Side-chain swaps in a minibinder against DarP

The target was DarP, the dual-action ribosomal maturation protein from Pseudomonadota. Its site was a mostly helical surface with short stretches of loop, mixing charged, polar and hydrophobic side chains.

Target sequence: MRHNADDLSDDAGDPDDRPSKSQRKRDSDALQNLGKELITLSTERLAKIAMSDTLRNAVREAQRLTKNEAKRRQLQYIGKLMRSEDPSPIRAALDELAGISNAANERMHRLERLREQLLENEAAALDDITAAHPQADVQHLRQLRRNALREKMENRPPRAYREIFQVLKALAEERNEE

Starting minibinder, 64 residues: MIDEKEYYERLNYLIKFLKEDPDIDKAIAKRFLEIFIASYSDIYDKSPKAQRTFKKFSEFIDKQ

Folding the sequences together gives this model.
């Protein structure tokens, strides 16, 4: 039955679905943000993303510019170029990079939370640490905790506080290598 | 391969650029930093200084 293809469905063009002024600004801002994301890339990463030679050269120029106003004008030009080609490969590549960093960032936040727990409740934190990392040096962590609390009380540089994070990070990396 | 001096020059320009843009919100700024880190992961993973710089910028974003 072919009547579904020519059905009187209301899905055909809807003038009320046209972007509002606010939506057009958000769409333009999204392309501008893609351009800003591209200029943060290393030469190596930029070379691996599919794009026209015109767009790639424009991004490289923005990376070389040192004056903020010139860089902004170049970013406007990059945004115009991206409207003329399919941004999907660019968006996909940038999403992948952000996802890699987001996973690493979540692991860092977990370690930061564990460090704060160690400062706030030593016994609970050490139980969690040793359960997850049986090889942890509990006495070293206790000493670092005492030193970090003293640094904070005395308003000194937070050397032991930073070292707690590095110790916890090293423990997490050892387990992952197994 | 970009050296550590060029890394900080690019990071500093990015930070200045993001501070001057009134339409950047926290989520957008954090995404830029995530992409920057992934792009320079070989420097980031091996440099406590680079990691501290990332944390400082992330804290700056959170205070906006």

In the starting complex, binder helix 1 lay against target T40, L41, N68 and L75, while helix 2 met target N33 to R45 and L94 to S101. All structures and binding effects here were computed, and would need experiments to confirm them. Each mutant was made from, and compared with, the best design up to that point, called the reference.

1. The Y13G mutant's affinity for the target was estimated to be close to that of the reference, here the starting design. Binder Y13, in helix 1, had only grazed target T66 and N68, and glycine made no lasting contact. The ring apparently contributed little in this pose.

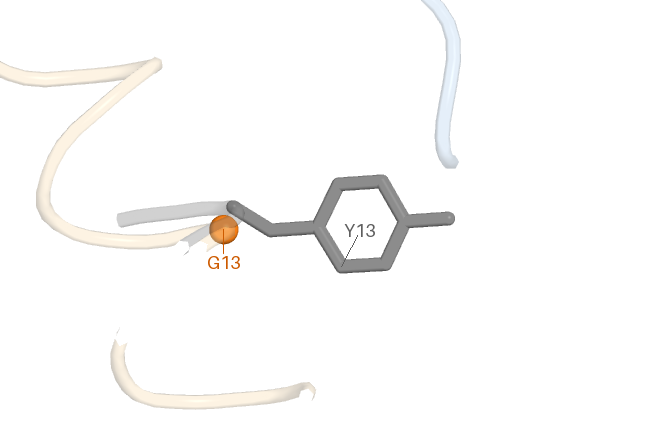
Y13G, with the old binder overlaid on the new pose, the old side chain gray and the new residue orange; target residues, blue elsewhere, are too distant to be drawn. Each close-up shows one of several predicted models, with close polar atoms joined by dashes; the discussion ignores those that don't recur across predictions.

2. According to the structural model, F17L/D21N decreased binding to the target. Binder F17 in helix 1 had packed against target L75, and D21 in the following loop had formed a salt bridge with target K36. The mutant could not be placed reliably. The smaller hydrophobe, the missing charge or both may have been responsible.

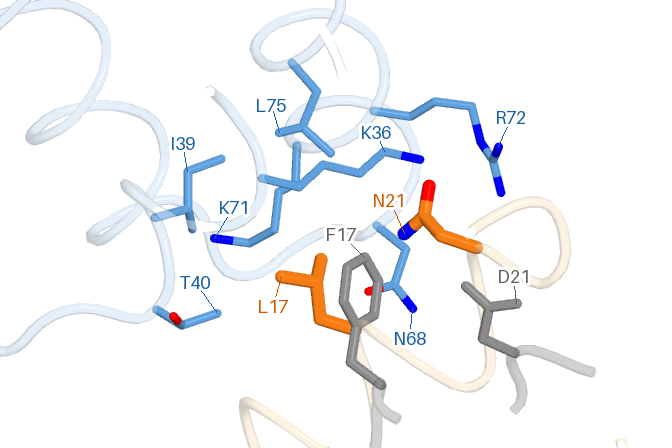
F17L/D21N with target K36, I39, T40, N68, K71, R72 and L75.

3. With Q51E/R52E, predicted affinity held. In binder helix 3, Q51 had only brushed target K169 and R52 had no regular partner. Neither glutamate engaged the target, which probably explained why such a shift in charge was tolerated.

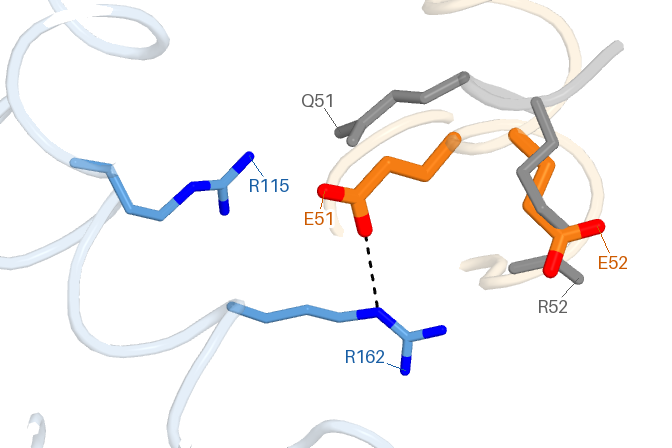
Q51E/R52E with target R115 and R162, the old binder overlaid on the new pose.

4. Mutant R31Y/F54H, modelled against the target, showed a loss in affinity. Binder R31 in helix 2 had made salt bridges to target E37 and D95, whereas F54 in helix 3 scarcely reached target N105. No dependable pose emerged. Losing the positive charge beside those acids was a plausible cause, although the swaps were not tested separately.

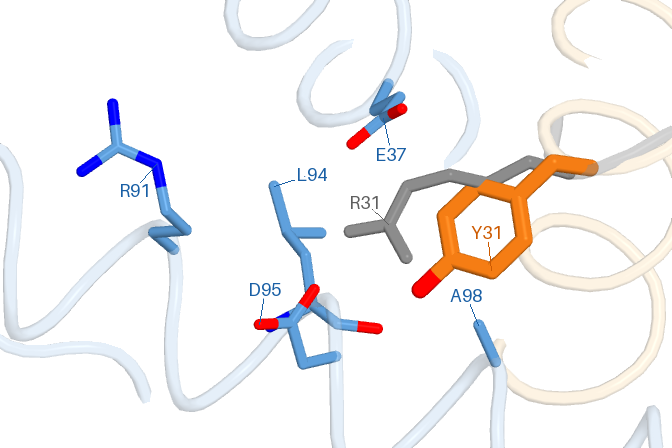
R31Y overlaid on the earlier pose, with target E37, R91, L94, D95 and A98.

5. The D21N/Y40A mutant's affinity was estimated to be lower than that of the reference. The swaps removed the loop charge that had paired with target K36 and the helix 2 ring that had rested on target S42. The new pose was uncertain. D21N had now appeared in two poorer mutants, which suggested a role for the acid without isolating it.

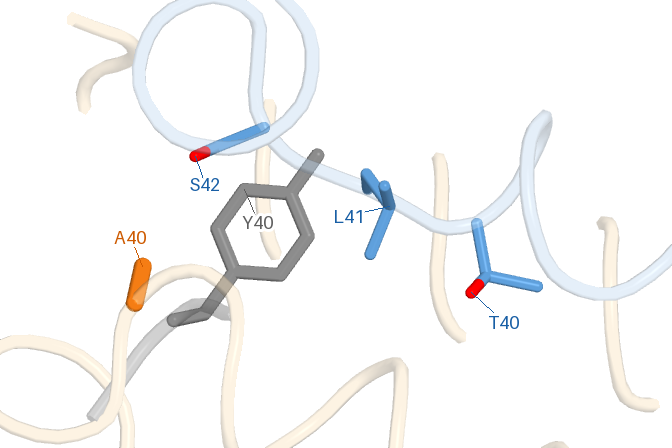
Y40A overlaid on the earlier pose, with target T40, L41 and S42.

6. According to the model, F32R/S39D decreased binding. In binder helix 2, F32 had lain against target N33, K36 and E37, while S39 had touched target L41 and hydrogen-bonded with target S42. The mutant's contacts could not be read with confidence. Arginine may have been unwelcome beside target K36, and aspartate could not have donated a hydrogen bond as a serine hydroxyl does.

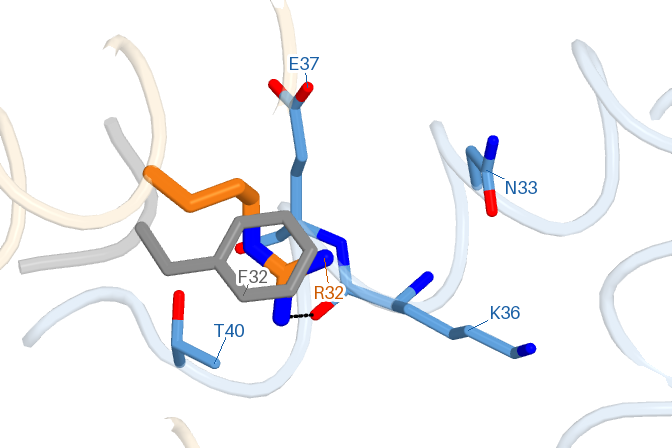
F32R with target N33, K36, E37 and T40.

7. As a result of R31F/E34H, predicted affinity decreased. Binder R31 had paired with target E37 and D95, and E34, a turn along helix 2, had packed against target A98 and S101. The model gave no trustworthy placement. As in mutant 4, an uncharged ring could not replace the salt bridges, though the histidine may also have contributed.

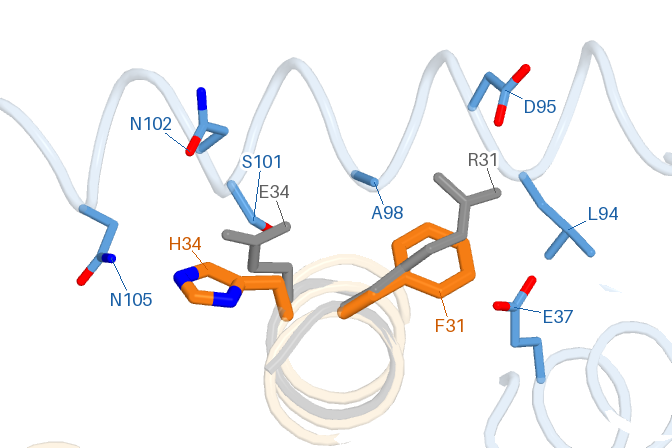
R31F/E34H overlaid on the earlier pose, with target residues including E37, D95, A98 and S101.

8. Mutant I37K/Y40F, modelled against the target, showed a large gain in affinity and became the reference. In binder helix 2, I37 had hardly reached target S101; the longer lysine packed against it and hydrogen-bonded to target N105. Binder F40 kept the contact with target S42 and added target L41, a natural partner for a less polar ring. Elsewhere, binder E6 gained hydrogen bonds to target T43, while binder R31 lost some packing. Neither swap could be credited alone.

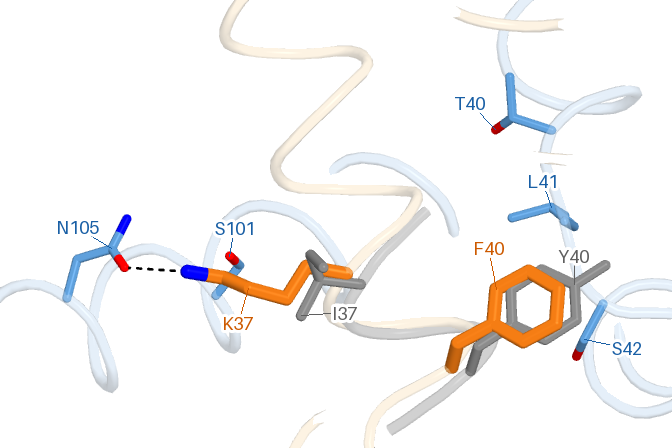
I37K/Y40F with target T40, L41, S42, S101 and N105.

9. The E34L mutant's affinity was estimated to be higher than that of the reference, and the swap was carried forward. Binder E34 had hydrogen-bonded to target S101 and N105. Leucine gave up those side-chain bonds, kept the backbone bond to target S101, and packed across target A98, S101 and N102. This patch seemed to prefer aliphatic packing to a carboxylate.

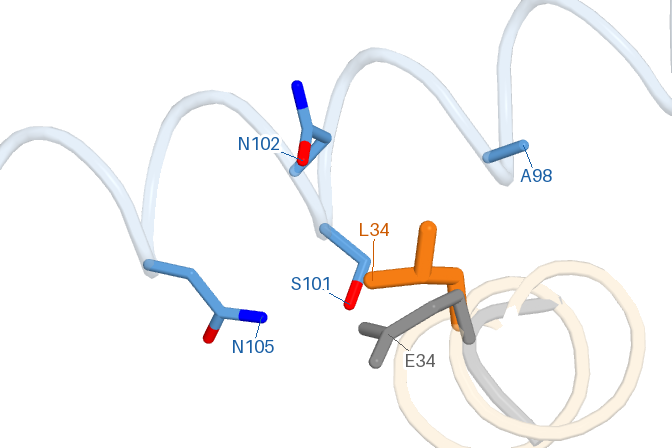
E34L with target A98, S101, N102 and N105.

10. According to the structural model, A38M greatly decreased binding. Binder A38 in helix 2 had sat against target L97. Methionine also reached target I100 and S101, but binder L34 lost its backbone hydrogen bond to target S101. The methionine may have disturbed the seating of the helix despite touching more of the target.

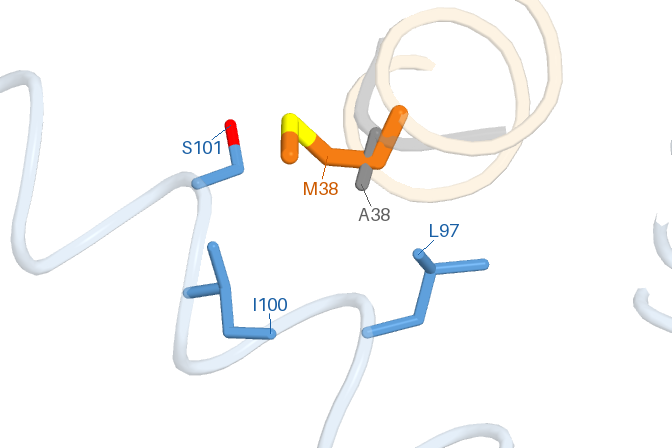
A38M with target L97, I100 and S101.

11. As a result of D21E/F32M, predicted affinity increased, and this mutant became the reference. The longer loop acid formed its salt bridge with target R72 instead of K36. Binder M32 kept the packing against target K36 and E37 and added T40, perhaps because a flexible chain fitted more easily than a ring. Binder Y13 and K16 also gained hydrogen bonds to the target backbone at A62 and T66, respectively. The share due to each swap was unresolved.

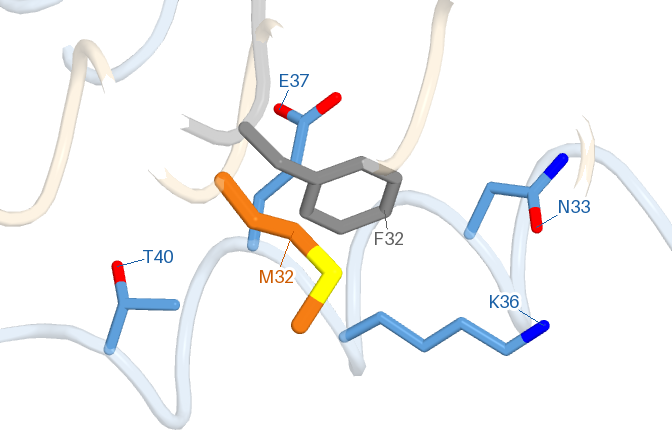
F32M with target N33, K36, E37 and T40.

12. Mutant R10N/I28N, modelled against the target, showed a loss in affinity. In binder helix 1, N10 kept arginine's hydrogen bond to the backbone of target L41 but not its packing against target T40 and Q63. In helix 2, N28 only skimmed target N33, where isoleucine had packed. Binder Y13 and F17 lost contacts too, so thinner packing was a likely explanation.

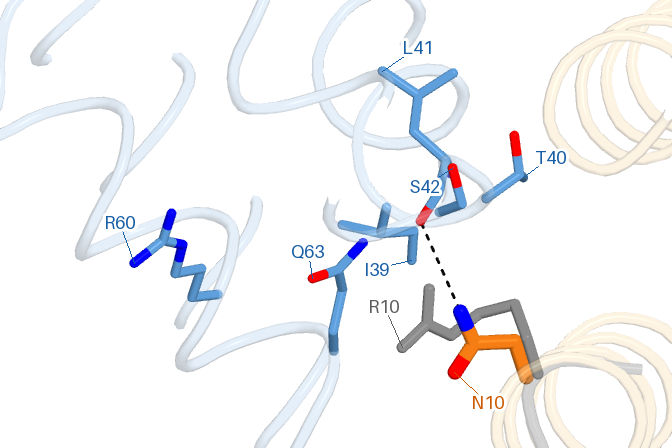
R10N with target I39, T40, L41, S42, R60 and Q63.

13. The M32N/L34R mutant's affinity was estimated to be lower than that of the reference. The short, polar binder N32 made only glancing contact with target K36, E37 and T40, which methionine had covered. Binder R34 still met target S101 and N102 but no longer A98. Packing suffered more at position 32, though either swap could have caused the drop.

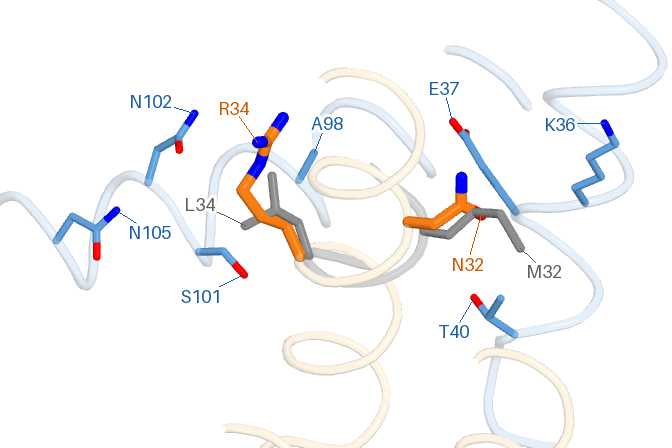
M32N/L34R with target K36, E37, T40, A98, S101, N102 and N105.

14. According to the model, I35S left binding essentially unaffected. Binder I35 in helix 2 had packed against target E37, L94, L97 and A98. Serine exchanged all of this for a hydrogen bond to target E37, and binder K37 settled against target S101. These new contacts may have offset the lost hydrophobic packing. The reference kept I35.

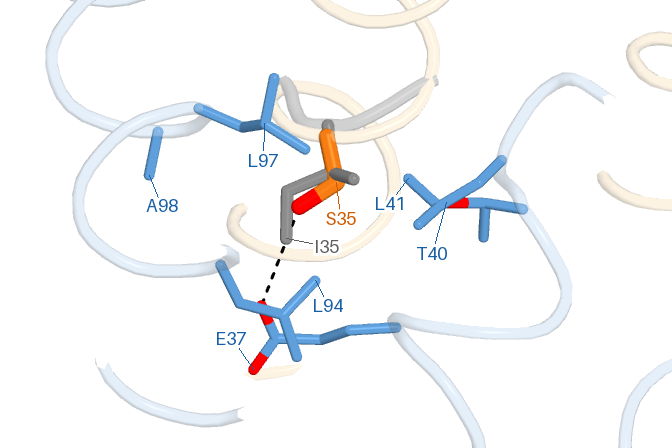
I35S with target E37, T40, L41, L94, L97 and A98.

15. With I2N/Y13Q, predicted affinity held. Near the binder's N terminus, N2 replaced packing against target S42 with a hydrogen bond. Binder Y13 had by now packed against target I39, Q63 and K71 and bonded to the backbone of target A62, whereas glutamine only grazed that region. New contacts from binder R10, L14 and K16 may have compensated. Neither swap was kept.

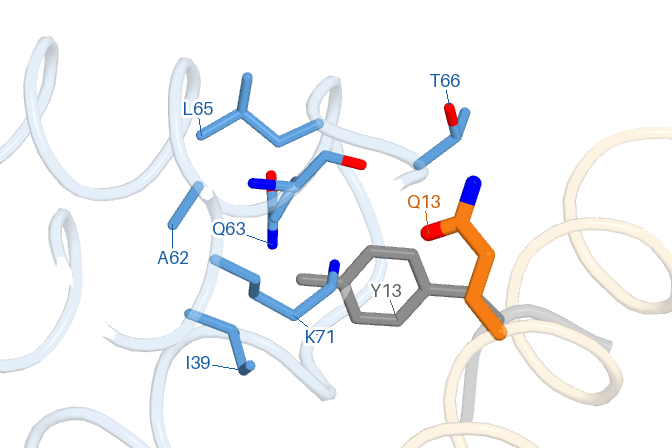
Y13Q with target I39, A62, Q63, L65, T66 and K71.

16. Mutant F36L/A38Q, modelled against the target, showed no real change in affinity, and the reference stood. In binder helix 2, L36 packed against target T40, which phenylalanine had only brushed, and Q38 reached target I100 as well as L97. Position 38 could therefore accept a larger residue, at least alongside F36L. The contacts did not clearly explain why glutamine fared so differently from methionine.

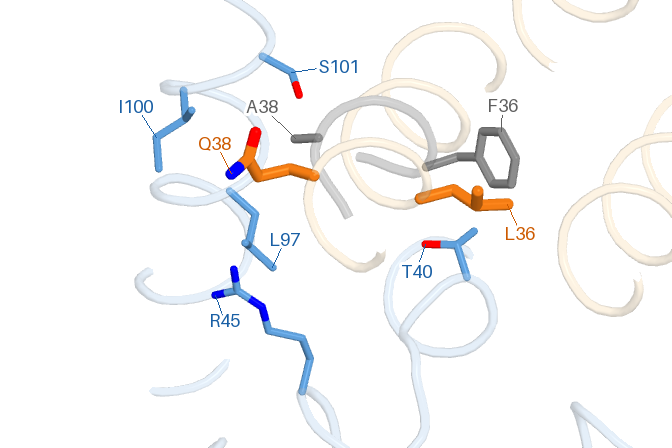
F36L/A38Q with target T40, R45, L97, I100 and S101.

17. The R10Q/L34K mutant's affinity was estimated to be close to that of the reference, which was retained. Binder Q10 lost the packing against target T40 and Q63 and bonded to the target backbone at I39 instead of L41. Binder K34 lost target A98 but still packed against S101 and N102, adding a hydrogen bond to the latter. Lysine's aliphatic stem may have partly stood in for leucine.

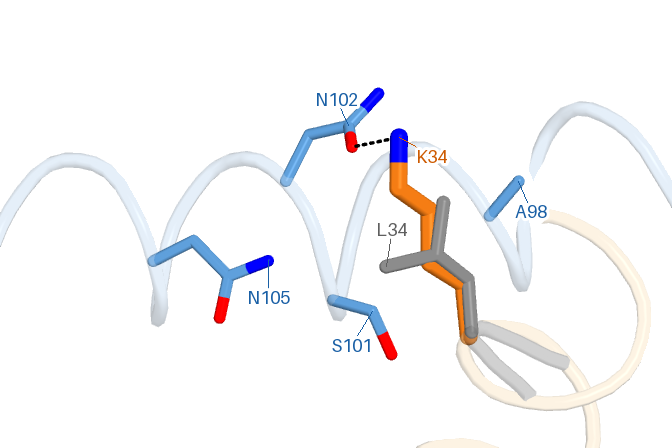
L34K with target A98, S101, N102 and N105.

18. According to the structural model, K16M left binding about the same, and it was not adopted. Binder K16 in helix 1 had hydrogen-bonded to the backbone of target T66, while methionine found no stable partner. Binder R10 also lost its bond to target L41. Both bonds appeared dispensable, possibly because water could replace them.

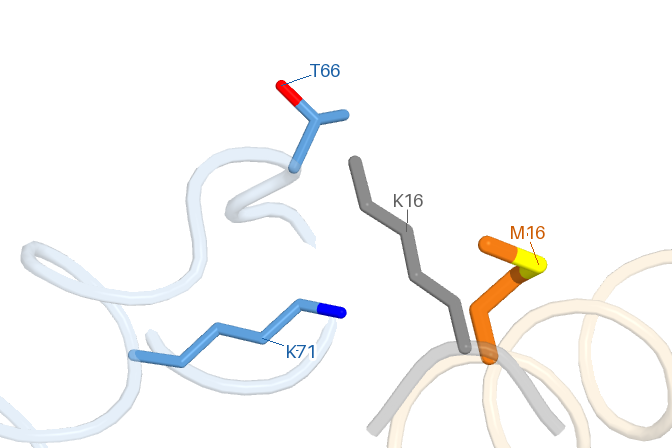
K16M with target T66 and K71.

The best design overall was mutant 11, which carried D21E/F32M/E34L/I37K/Y40F relative to the start. It was predicted to bind far better than the starting design, and its interface was modelled with confidence.

Final sequence: MIDEKEYYERLNYLIKFLKEEPDIDKAIAKRMLLIFKASFSDIYDKSPKAQRTFKKFSEFIDKQ

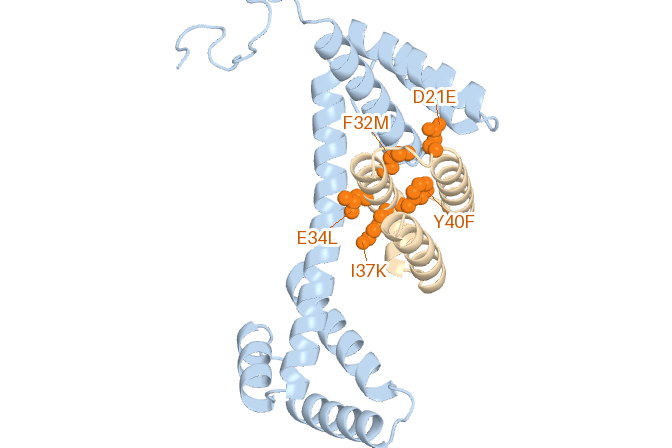
The whole final complex, with the target pale blue, the binder pale orange and the side chains that differ from the start as orange spheres.

The predictions favored an interface carried mainly by binder helix 2. They favored arginine at binder position 31, beside target E37 and D95; a hydrophobe such as methionine at 32, over target K36, E37 and T40; and leucine over glutamate at 34, against target A98 to N102. Binder K37 and F40, reaching target N105 and L41, together gave the largest predicted gain, and binder S39 supplied hydrogen bonds to target S42. Outside that helix, the better designs had an acid at binder position 21 near target K36 or R72, phenylalanine at 17 against target L75, and a long polar side chain at 10. Most of these preferences were inferred from paired swaps.

The predictions argued most clearly against methionine at binder position 38. With less certainty, they also disfavored aromatics at 31, asparagine at 10, 21, 28 or 32, alanine at 40, and the charged pair F32R/S39D. Binder positions 2, 13, 16, 35, 36, 51 and 52 tolerated the swaps tried, even though some of them lay well within the modelled interface.